Engineer: The starting design is a nanobody against a Roadblock/LAMTOR2 domain-containing protein from unclassified Candidatus Bathyarchaeota.

Target: MSISEQIADKLRALEARIPDVEAGLVVTPEGLTIASALPPDADEERIAAMCAAAHSTAERICRELGKGEAQMSLVRGEGGYILVTSAGPSAILMIMTRPEAKLGLLFLEMRRLAKEIEELVGRF

Starting nanobody: QVQLQESGGGLVQAGGSLRLSCAVSGIISSRVFMYWYRQAPGKQRELVAIILPDGDALYADSAKGRFTISRDNTKNTVYLQMDNLKPEDTAVYYCNARAKRAEYWGQGTQVTVSS

Backbone model:
């Protein structure tokens, strides 16, 4: 099973375990999709590019303002949350959730999954 | 000491092919993401292709369908096969690896595609 398939399985497992998680995506900093579990009508390539750009901007803001490395970005929209975090030097993890999602649980699960992804890609 | 050494560049006519090599020492190329970037004169360095530790490949739009990234684990060497070359592919091509907080670059190899 490829690294991409293993990551996709982890994304689908998170969605199954936490129903408020609606979608997940793992991308490179350059905006290429490593793995996704998005709705079938989603524009994966466009979302991947926007996710990478958003993370890059967060990194720059943190550096410019002396806050070190960006750890997590959270956007609260009317329809729910988008959370983005680094998963090592080569990967960025994004999840999308319903507005009812419990943020404390999301932060814990995001850190856990990002660590698992980093170990999977960096172990090799 | 990590070293990345590119080779295989040169002058080729449009429509031709070249195979670039990146000899890797000091790290195991199958344990990290390995990258090819290129930089044309007066332009920003741009991603061309990525090979993941398990051999899966990702390509920038400019490379899809014409370029193939691959790796020979026994030689610890990463390749970029470039087919149907166009003058727009003229650039210095760089091999790159990232690990945690370290990033490694080769010296680059020149590819020139004449019309």
């Amino acid at each position: 099973m490829s690294i991409s398939e293993q990551i996709a399985d982890k994304l689908r497992a998170l969605e199954a375990r936490i129903p408020d998680v609606e979608a997940g995506l793992v991308v490179t900093p350059e905006g290429l999709t490593i793995a996704s579990a998005l709705p079938p009508d989603a524009d994966e390539e466009r979302i991947a590019a926007m996710c990478a750009a958003a993370h890059s901007t967060a990194e720059r803001i943190c550096r410019e303002l002396g806050k070190g490395e960006a750890q997590m970005s959270l956007v609260r929209g009317e329809g729910g949350y988008i959370l983005v975090t680094s998963a090592g030097p080569s990967a960025i993890l994004m999840i999308m959730t319903r507005p009812e999602a419990k943020l404390g649980l999301l932060f814990l699960e995001m850190r856990r999954l990002a660590k698992e992804i980093e170990e999977l890609v960096g172990r090799f | 000491q990590v070293q990345l050494q590119e080779s295989g560049g040169g002058l080729v006519q449009a429509g031709g092919s070249l195979r670039l090599s990146c000899a890797v020492s000091g790290i195991i190329s199958s344990r990290v993401f390995m990258y090819w970037y290129r930089q044309a004169p007066g332009k920003q360095r741009e991603l061309v292709a990525i090979i993941l530790p398990d051999g899966d490949a990702l390509y920038a739009d400019s490379a899809k369908g014409r370029f193939t990234i691959s790796r020979d684990n026994t030689k610890n060497t990463v390749y970029l096969q470039m087919d149907n070359l166009k003058p727009e592919d003229t650039a210095v091509y760089y091999c790159n690896a990232r690990a945690k907080r370290a990033e490694y670059w080769g010296q680059g190899t020149q590819v020139t595609v004449s019309s």

How does it sit?

Analyst: Every structure and binding effect here is a model prediction, not an experimental finding. Numbering runs sequentially along each chain, without an antibody scheme. CDR1 lies against target I34, S90, V121 and F124, and CDR2 against target I3, T28 and L32. Framework Y37 and CDR3's R98 both engage target E30, while framework L47 rests on target E30 and L32, and K64 pairs with target E45.

Engineer: In the model, does V32F with R98W tighten or loosen the complex?

Analyst: It loosens it greatly, leaving no reliable pose. Binder V32 grazes target F124, and R98 forms a salt bridge with target E30. Tryptophan cannot supply that charge, though either mutation could be responsible.

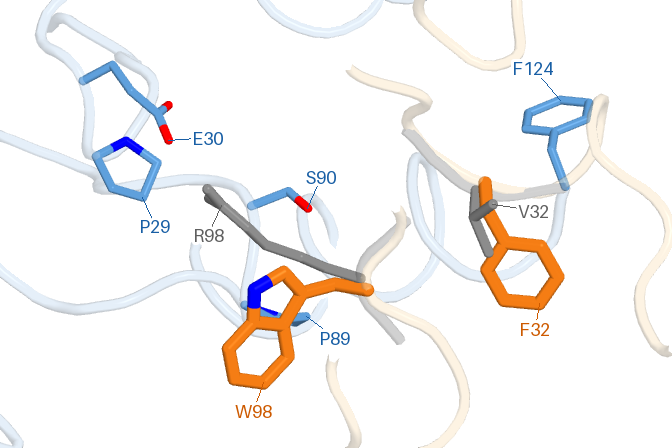
R98W and V32F are overlaid on the earlier pose near target E30 and F124, with old side chains gray, new ones orange and target residues blue. In every panel, a dashed line is a polar contact in that particular model; the text counts only contacts that most of the models share.

Engineer: Should the R98K variant bind worse than the incumbent, our best design so far?

Analyst: No, it is predicted to bind about the same. Lysine keeps the salt bridge to target E30, suggesting that either positive side chain serves. The incumbent keeps R98.

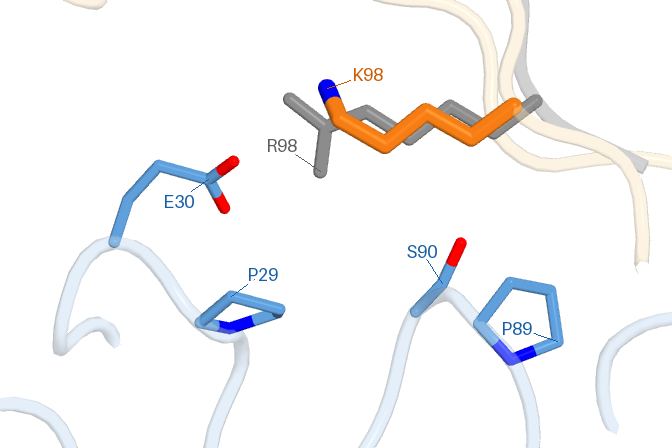
R98K is shown with target P29, E30, P89 and S90.

Engineer: Does Y35W improve recognition of the target?

Analyst: No, predicted recognition worsens. In CDR1, Y35 hydrogen-bonds to target S90. Tryptophan presses against target T28, E30 and S90 but lacks that bond, and the extra contact apparently does not compensate.

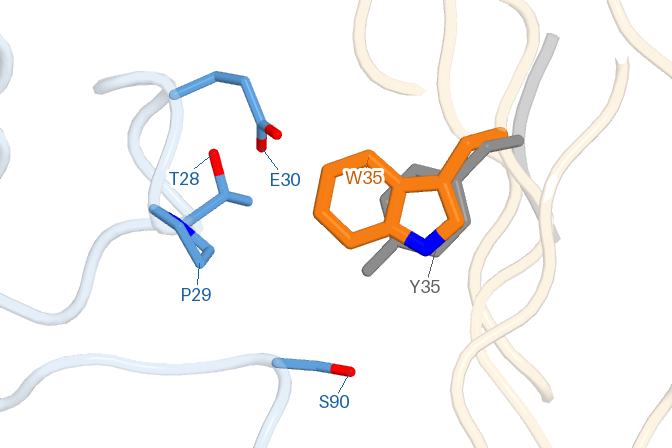
Y35W is shown with target T28, P29, E30 and S90.

Engineer: I only have budget for variants that improve binding. Does R31Y with D54S qualify?

Analyst: It doesn't; predicted binding drops sharply, with no dependable placement. Binder R31 rests on target F124, while D54 touches target I3 and hydrogen-bonds to its backbone. This variant cannot separate the two mutations.

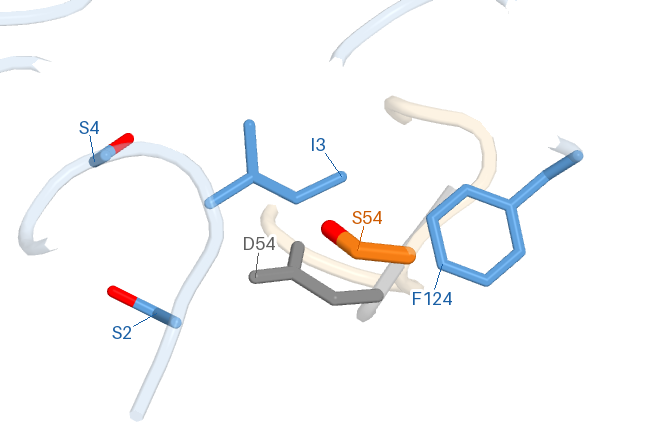
D54S is shown with target S2, I3, S4 and F124.

Engineer: How would binding shift with Y59L?

Analyst: It is expected to weaken. Both side chains at this CDR2 position only brush target L32, and binder I27 even gains contact with target F124. The contacts don't explain the loss.

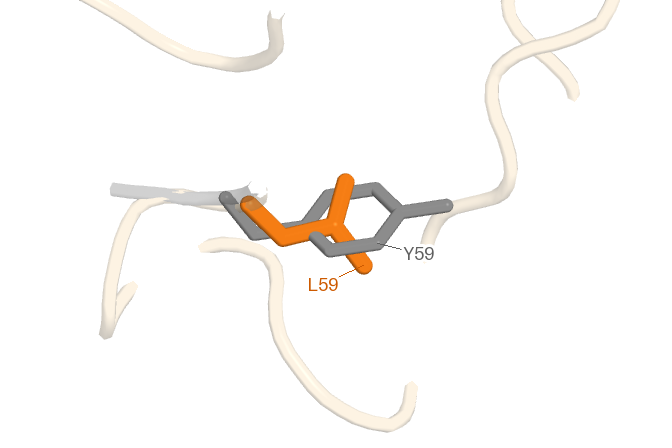
Y59L is shown with no target residue close enough to draw.

Engineer: Determine whether binding rises after V32G with R98S.

Analyst: No, it falls steeply in the model, and the pose becomes uncertain. Small replacements thus fare as poorly as aromatic ones. Both pairs remove the charge facing target E30, a plausible cause, but both also alter binder V32.

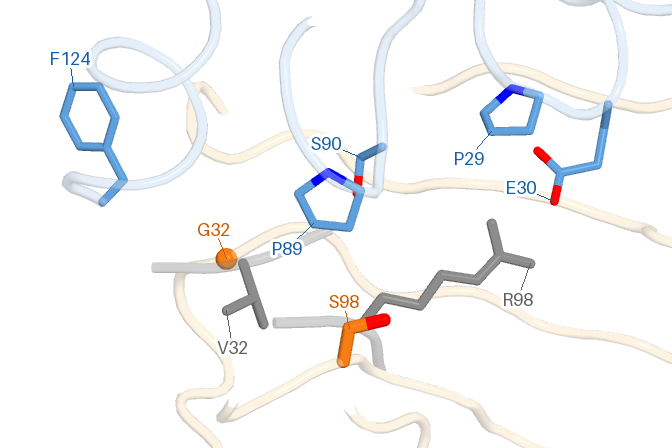
R98S and V32G are overlaid on the earlier pose near target E30 and F124.

Engineer: Does A99S with K100R tighten or loosen the modelled complex?

Analyst: It tightens it, and this variant becomes the incumbent. The original CDR3 residues only skim target P89. Now S99 lies against target F124, as do binder I27 and Y104. That enclosure of the aromatic ring may outweigh R100's proximity to the similarly charged target R123, but neither mutation can be credited alone.

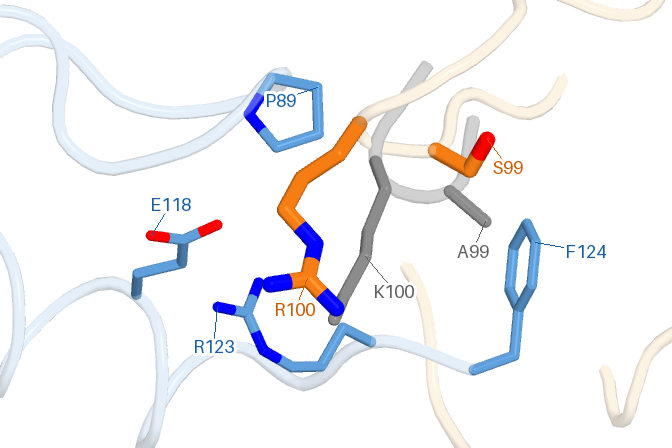
K100R and A99S are shown with target P89, E118, R123 and F124.

Engineer: Should D56S bind worse than this incumbent?

Analyst: No, it is predicted to bind better, and it is carried forward. In CDR2, D56 grazes target S2 and S4, whereas serine makes no lasting contact. Removing an unpaired charge from the interface's edge might help, though the contacts don't establish that.

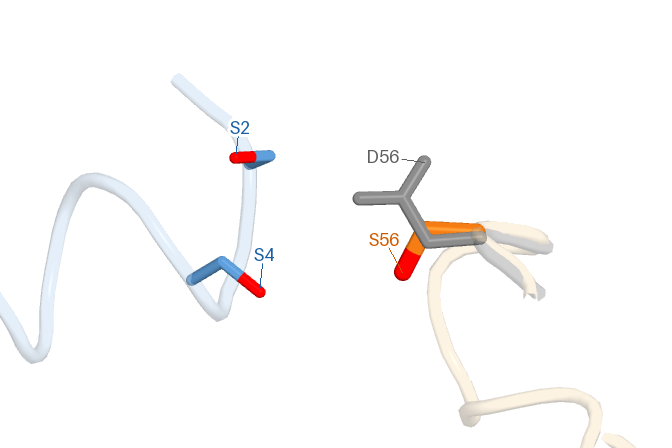
D56S is shown with target S2 and S4.

Engineer: Does I50G improve recognition?

Analyst: No, predicted recognition is far worse, with no trustworthy pose. In CDR2, I50 sits against target T28. Glycine removes that side chain, probably leaving a gap and making the backbone more flexible.

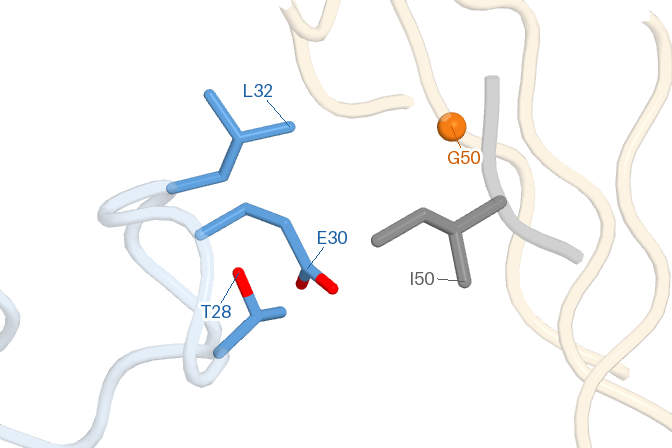
I50G is shown with target T28, E30 and L32.

Engineer: Does L52Y with Y104K earn a place in my budget?

Analyst: It doesn't; computed binding drops a long way, and no convincing pose emerges. Binder L52 lightly touches target I3, S4 and I34, while Y104 leans on target F124. Crowding at 52 or losing the ring at 104 could be responsible.

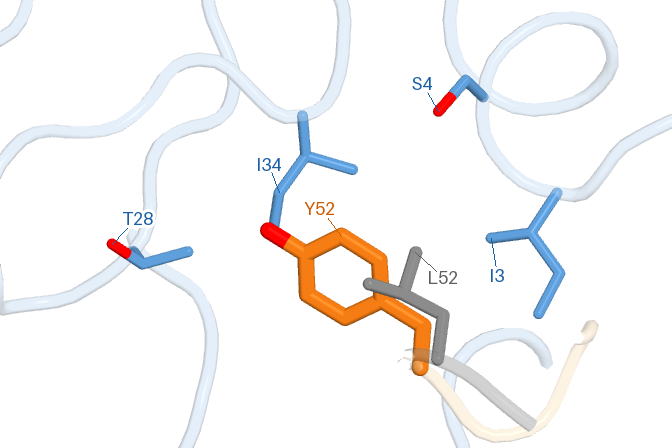
L52Y is overlaid on the earlier pose with target I3, S4, T28 and I34.

Engineer: How would binding shift with F33V?

Analyst: It is predicted to strengthen greatly, giving a new incumbent. In CDR1, F33 contacts target I34, S90 and V121. Valine keeps the last two, and binder A97 now reaches target F124. The smaller hydrophobic side chain may let the surfaces settle together better.

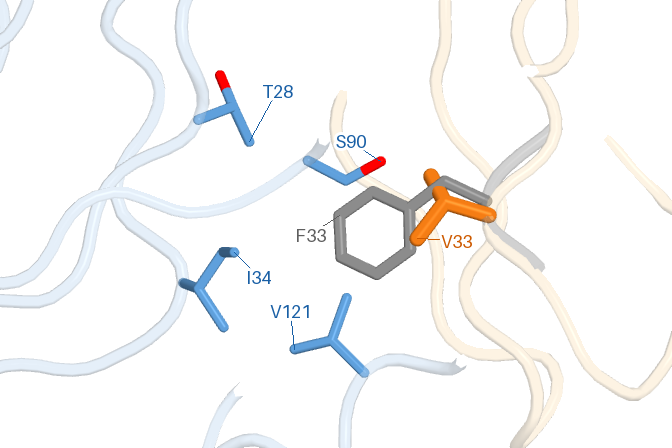
F33V is shown with target T28, I34, S90 and V121.

Engineer: Determine whether binding rises after D54S alone.

Analyst: No, predicted binding falls sharply, with no reliable placement. Aspartate can accept a backbone hydrogen bond at the start of a helix, where target I3 lies, and the shorter, neutral serine apparently cannot substitute. This mutation could also account for the earlier result with R31Y.

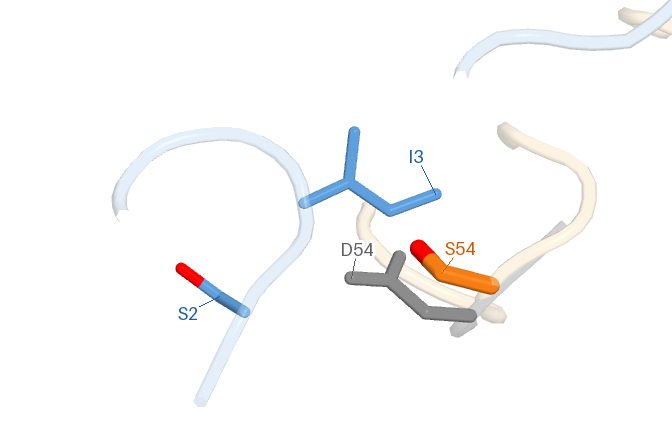
D54S is shown with target S2 and I3.

Engineer: Does I27Y with Y104E tighten or loosen the modelled complex?

Analyst: It loosens it considerably. Binder I27 and Y104 both flank target F124. Y27 loses that contact, while E104 keeps it but offers a charge to a nonpolar ring. Both are plausible costs. Binder V2 and I28 reach target F124, and I50 reaches target L32, without rescuing the variant.

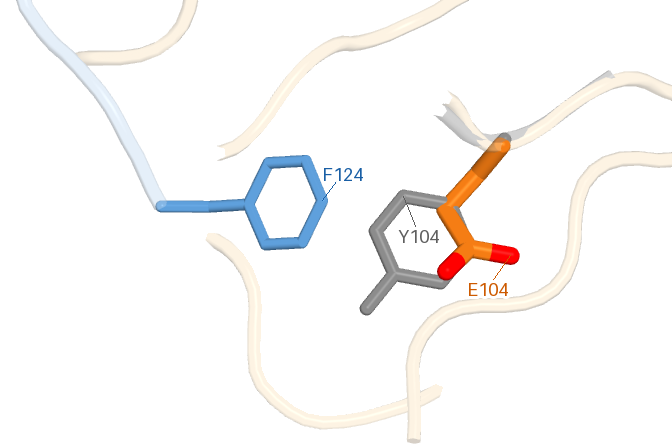
Y104E is shown with target F124.

Engineer: Should R98Y bind worse than the incumbent?

Analyst: Yes, far worse in the prediction, which finds no dependable pose. Binder R98 by now touches target P89 as well as pairing with target E30. Since lysine is tolerated and every variant with a neutral replacement fares very poorly, the positive charge seems to be what matters.

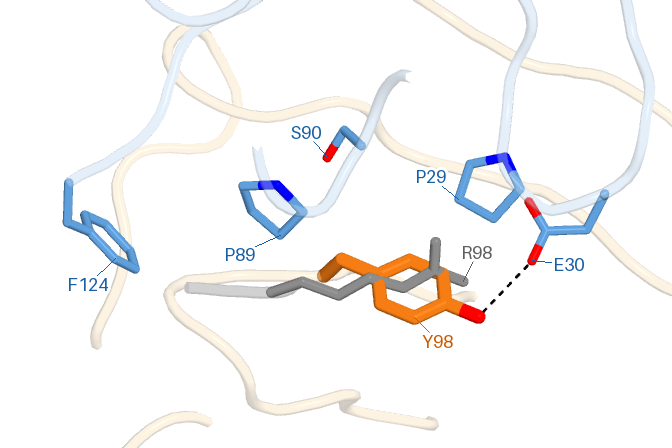
R98Y is shown with target P29, E30, P89, S90 and F124.

Engineer: Does L58I improve recognition?

Analyst: No, modelled recognition worsens. In CDR2, L58 nestles against target L32. Isoleucine keeps that contact and adds target I34, so the contact partners don't explain the decline. Branching nearer the backbone may fit less well.

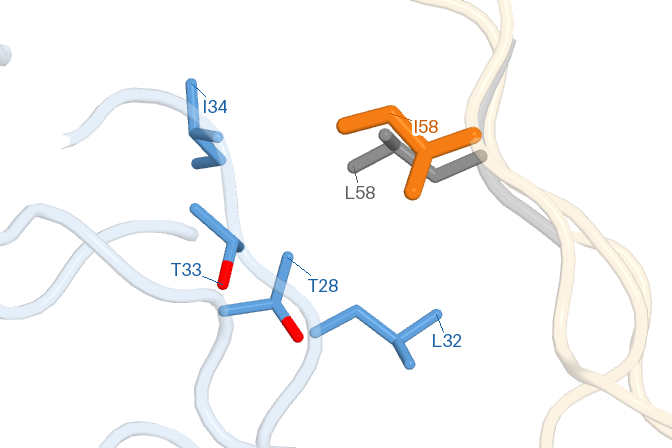
L58I is shown with target T28, L32, T33 and I34.

Engineer: Does I27R with R31L qualify for the budget?

Analyst: It doesn't; predicted binding goes down. Position 31 only brushes target G122 and R123 either way. Binder R27 and A97 lose contact with target F124, the likelier cost, although the mutations are not separated. Binder I28 reaching that ring, and binder D61 no longer crowding the similarly charged target E45, do not make up for it.

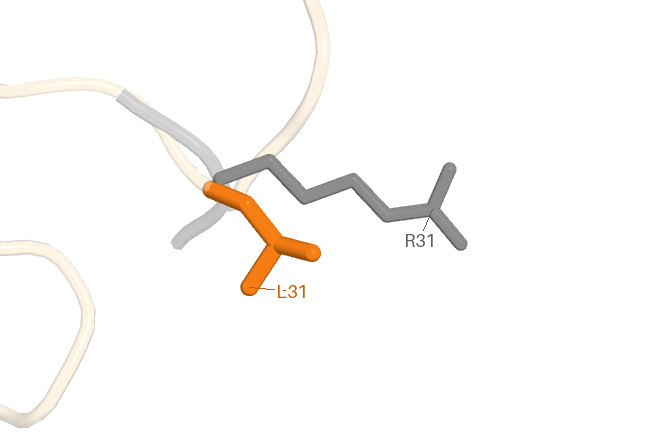
R31L is shown with no target residue close enough to draw.

Engineer: How would binding shift with L58G?

Analyst: It is expected to weaken greatly. Glycine hardly reaches target L32. Binder I50 trades target T28 for L32, and binder V33 loses target V121, suggesting that the leucine also supports the surrounding fit.

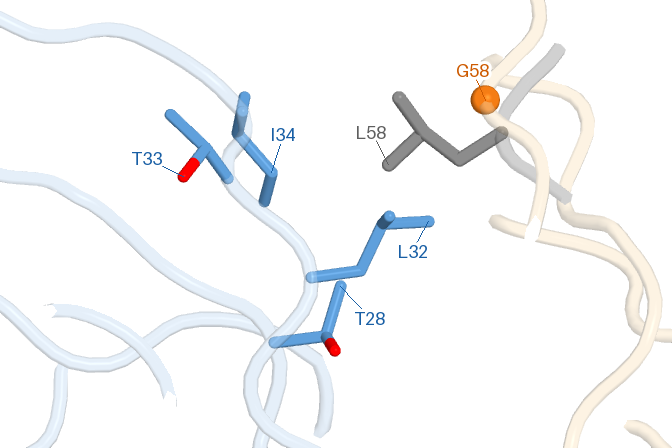
L58G is shown with target T28, L32, T33 and I34.

Engineer: Determine whether binding rises after L58V.

Analyst: No, it falls in the model, though less than with glycine. Valine still meets target L32, but binder I50 loses target T28. Together with isoleucine's result, this suggests that leucine's shape matters as well as its hydrophobicity.

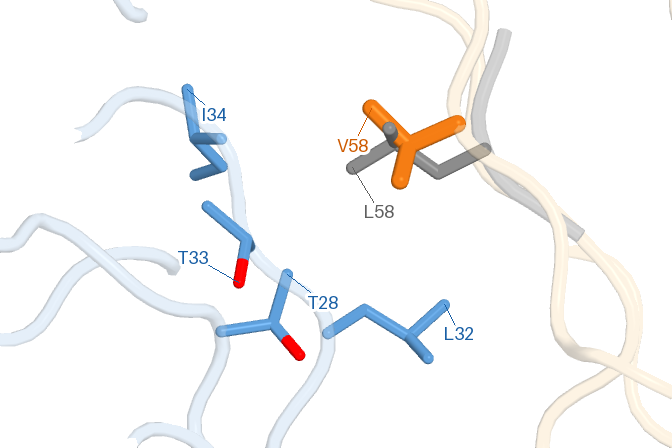
L58V is shown with target T28, L32, T33 and I34.

Engineer: Does I27S tighten or loosen the modelled complex?

Analyst: It loosens it. Serine loses isoleucine's contact with target F124, and although binder V2 reaches the ring, binder R98 loses target P89. Tyrosine and arginine at 27 also give up the ring contact, so an aliphatic side chain seems to suit this spot.

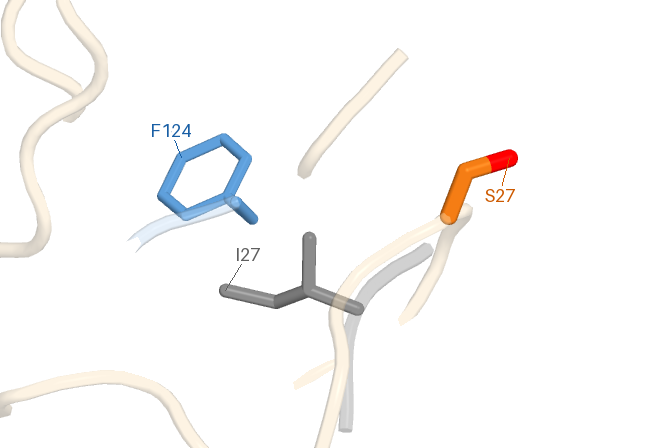
I27S is shown with target F124.

Engineer: Which design is best overall?

Analyst: The incumbent carrying F33V, D56S, A99S and K100R. It is predicted to bind far better than the start, with a confidently modelled interface.

Final nanobody: QVQLQESGGGLVQAGGSLRLSCAVSGIISSRVVMYWYRQAPGKQRELVAIILPDGSALYADSAKGRFTISRDNTKNTVYLQMDNLKPEDTAVYYCNARSRRAEYWGQGTQVTVSS

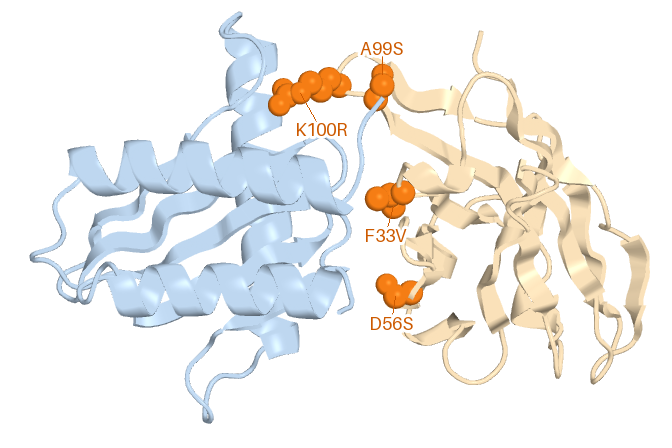
The final complex shows the target in pale blue, the binder in pale orange and the side chains that differ from the start as orange spheres.

Engineer: What does this target want from a binder?

Analyst: The predictions favor a few polar anchors amid well-fitted hydrophobic contacts. The anchors are arginine or lysine at binder position 98 for target E30, aspartate at 54 for the backbone of target I3, and tyrosine at 35 for target S90. The final model also pairs binder Y37 with target E30, K64 with target E45 and R100 with target E118, though none of these is tested alone.

For the hydrophobic fit, they favor isoleucine at 50 against target T28, leucine at 58 against target L32, and a compact valine at 33 against target S90 and V121. Target F124 is surrounded by binder I27, V32, A97, S99 and Y104, with the clearest evidence for isoleucine at 27. At the edge, serine is preferred to aspartate at 56, and tyrosine to leucine at 59.

They argue against neutralizing 98, swapping 54 for serine, cutting 50 or 58 back to glycine, or making 27 polar. Extra contact alone is no sure guide either: Y35W and L58I touch more of the target, yet both are predicted to bind worse.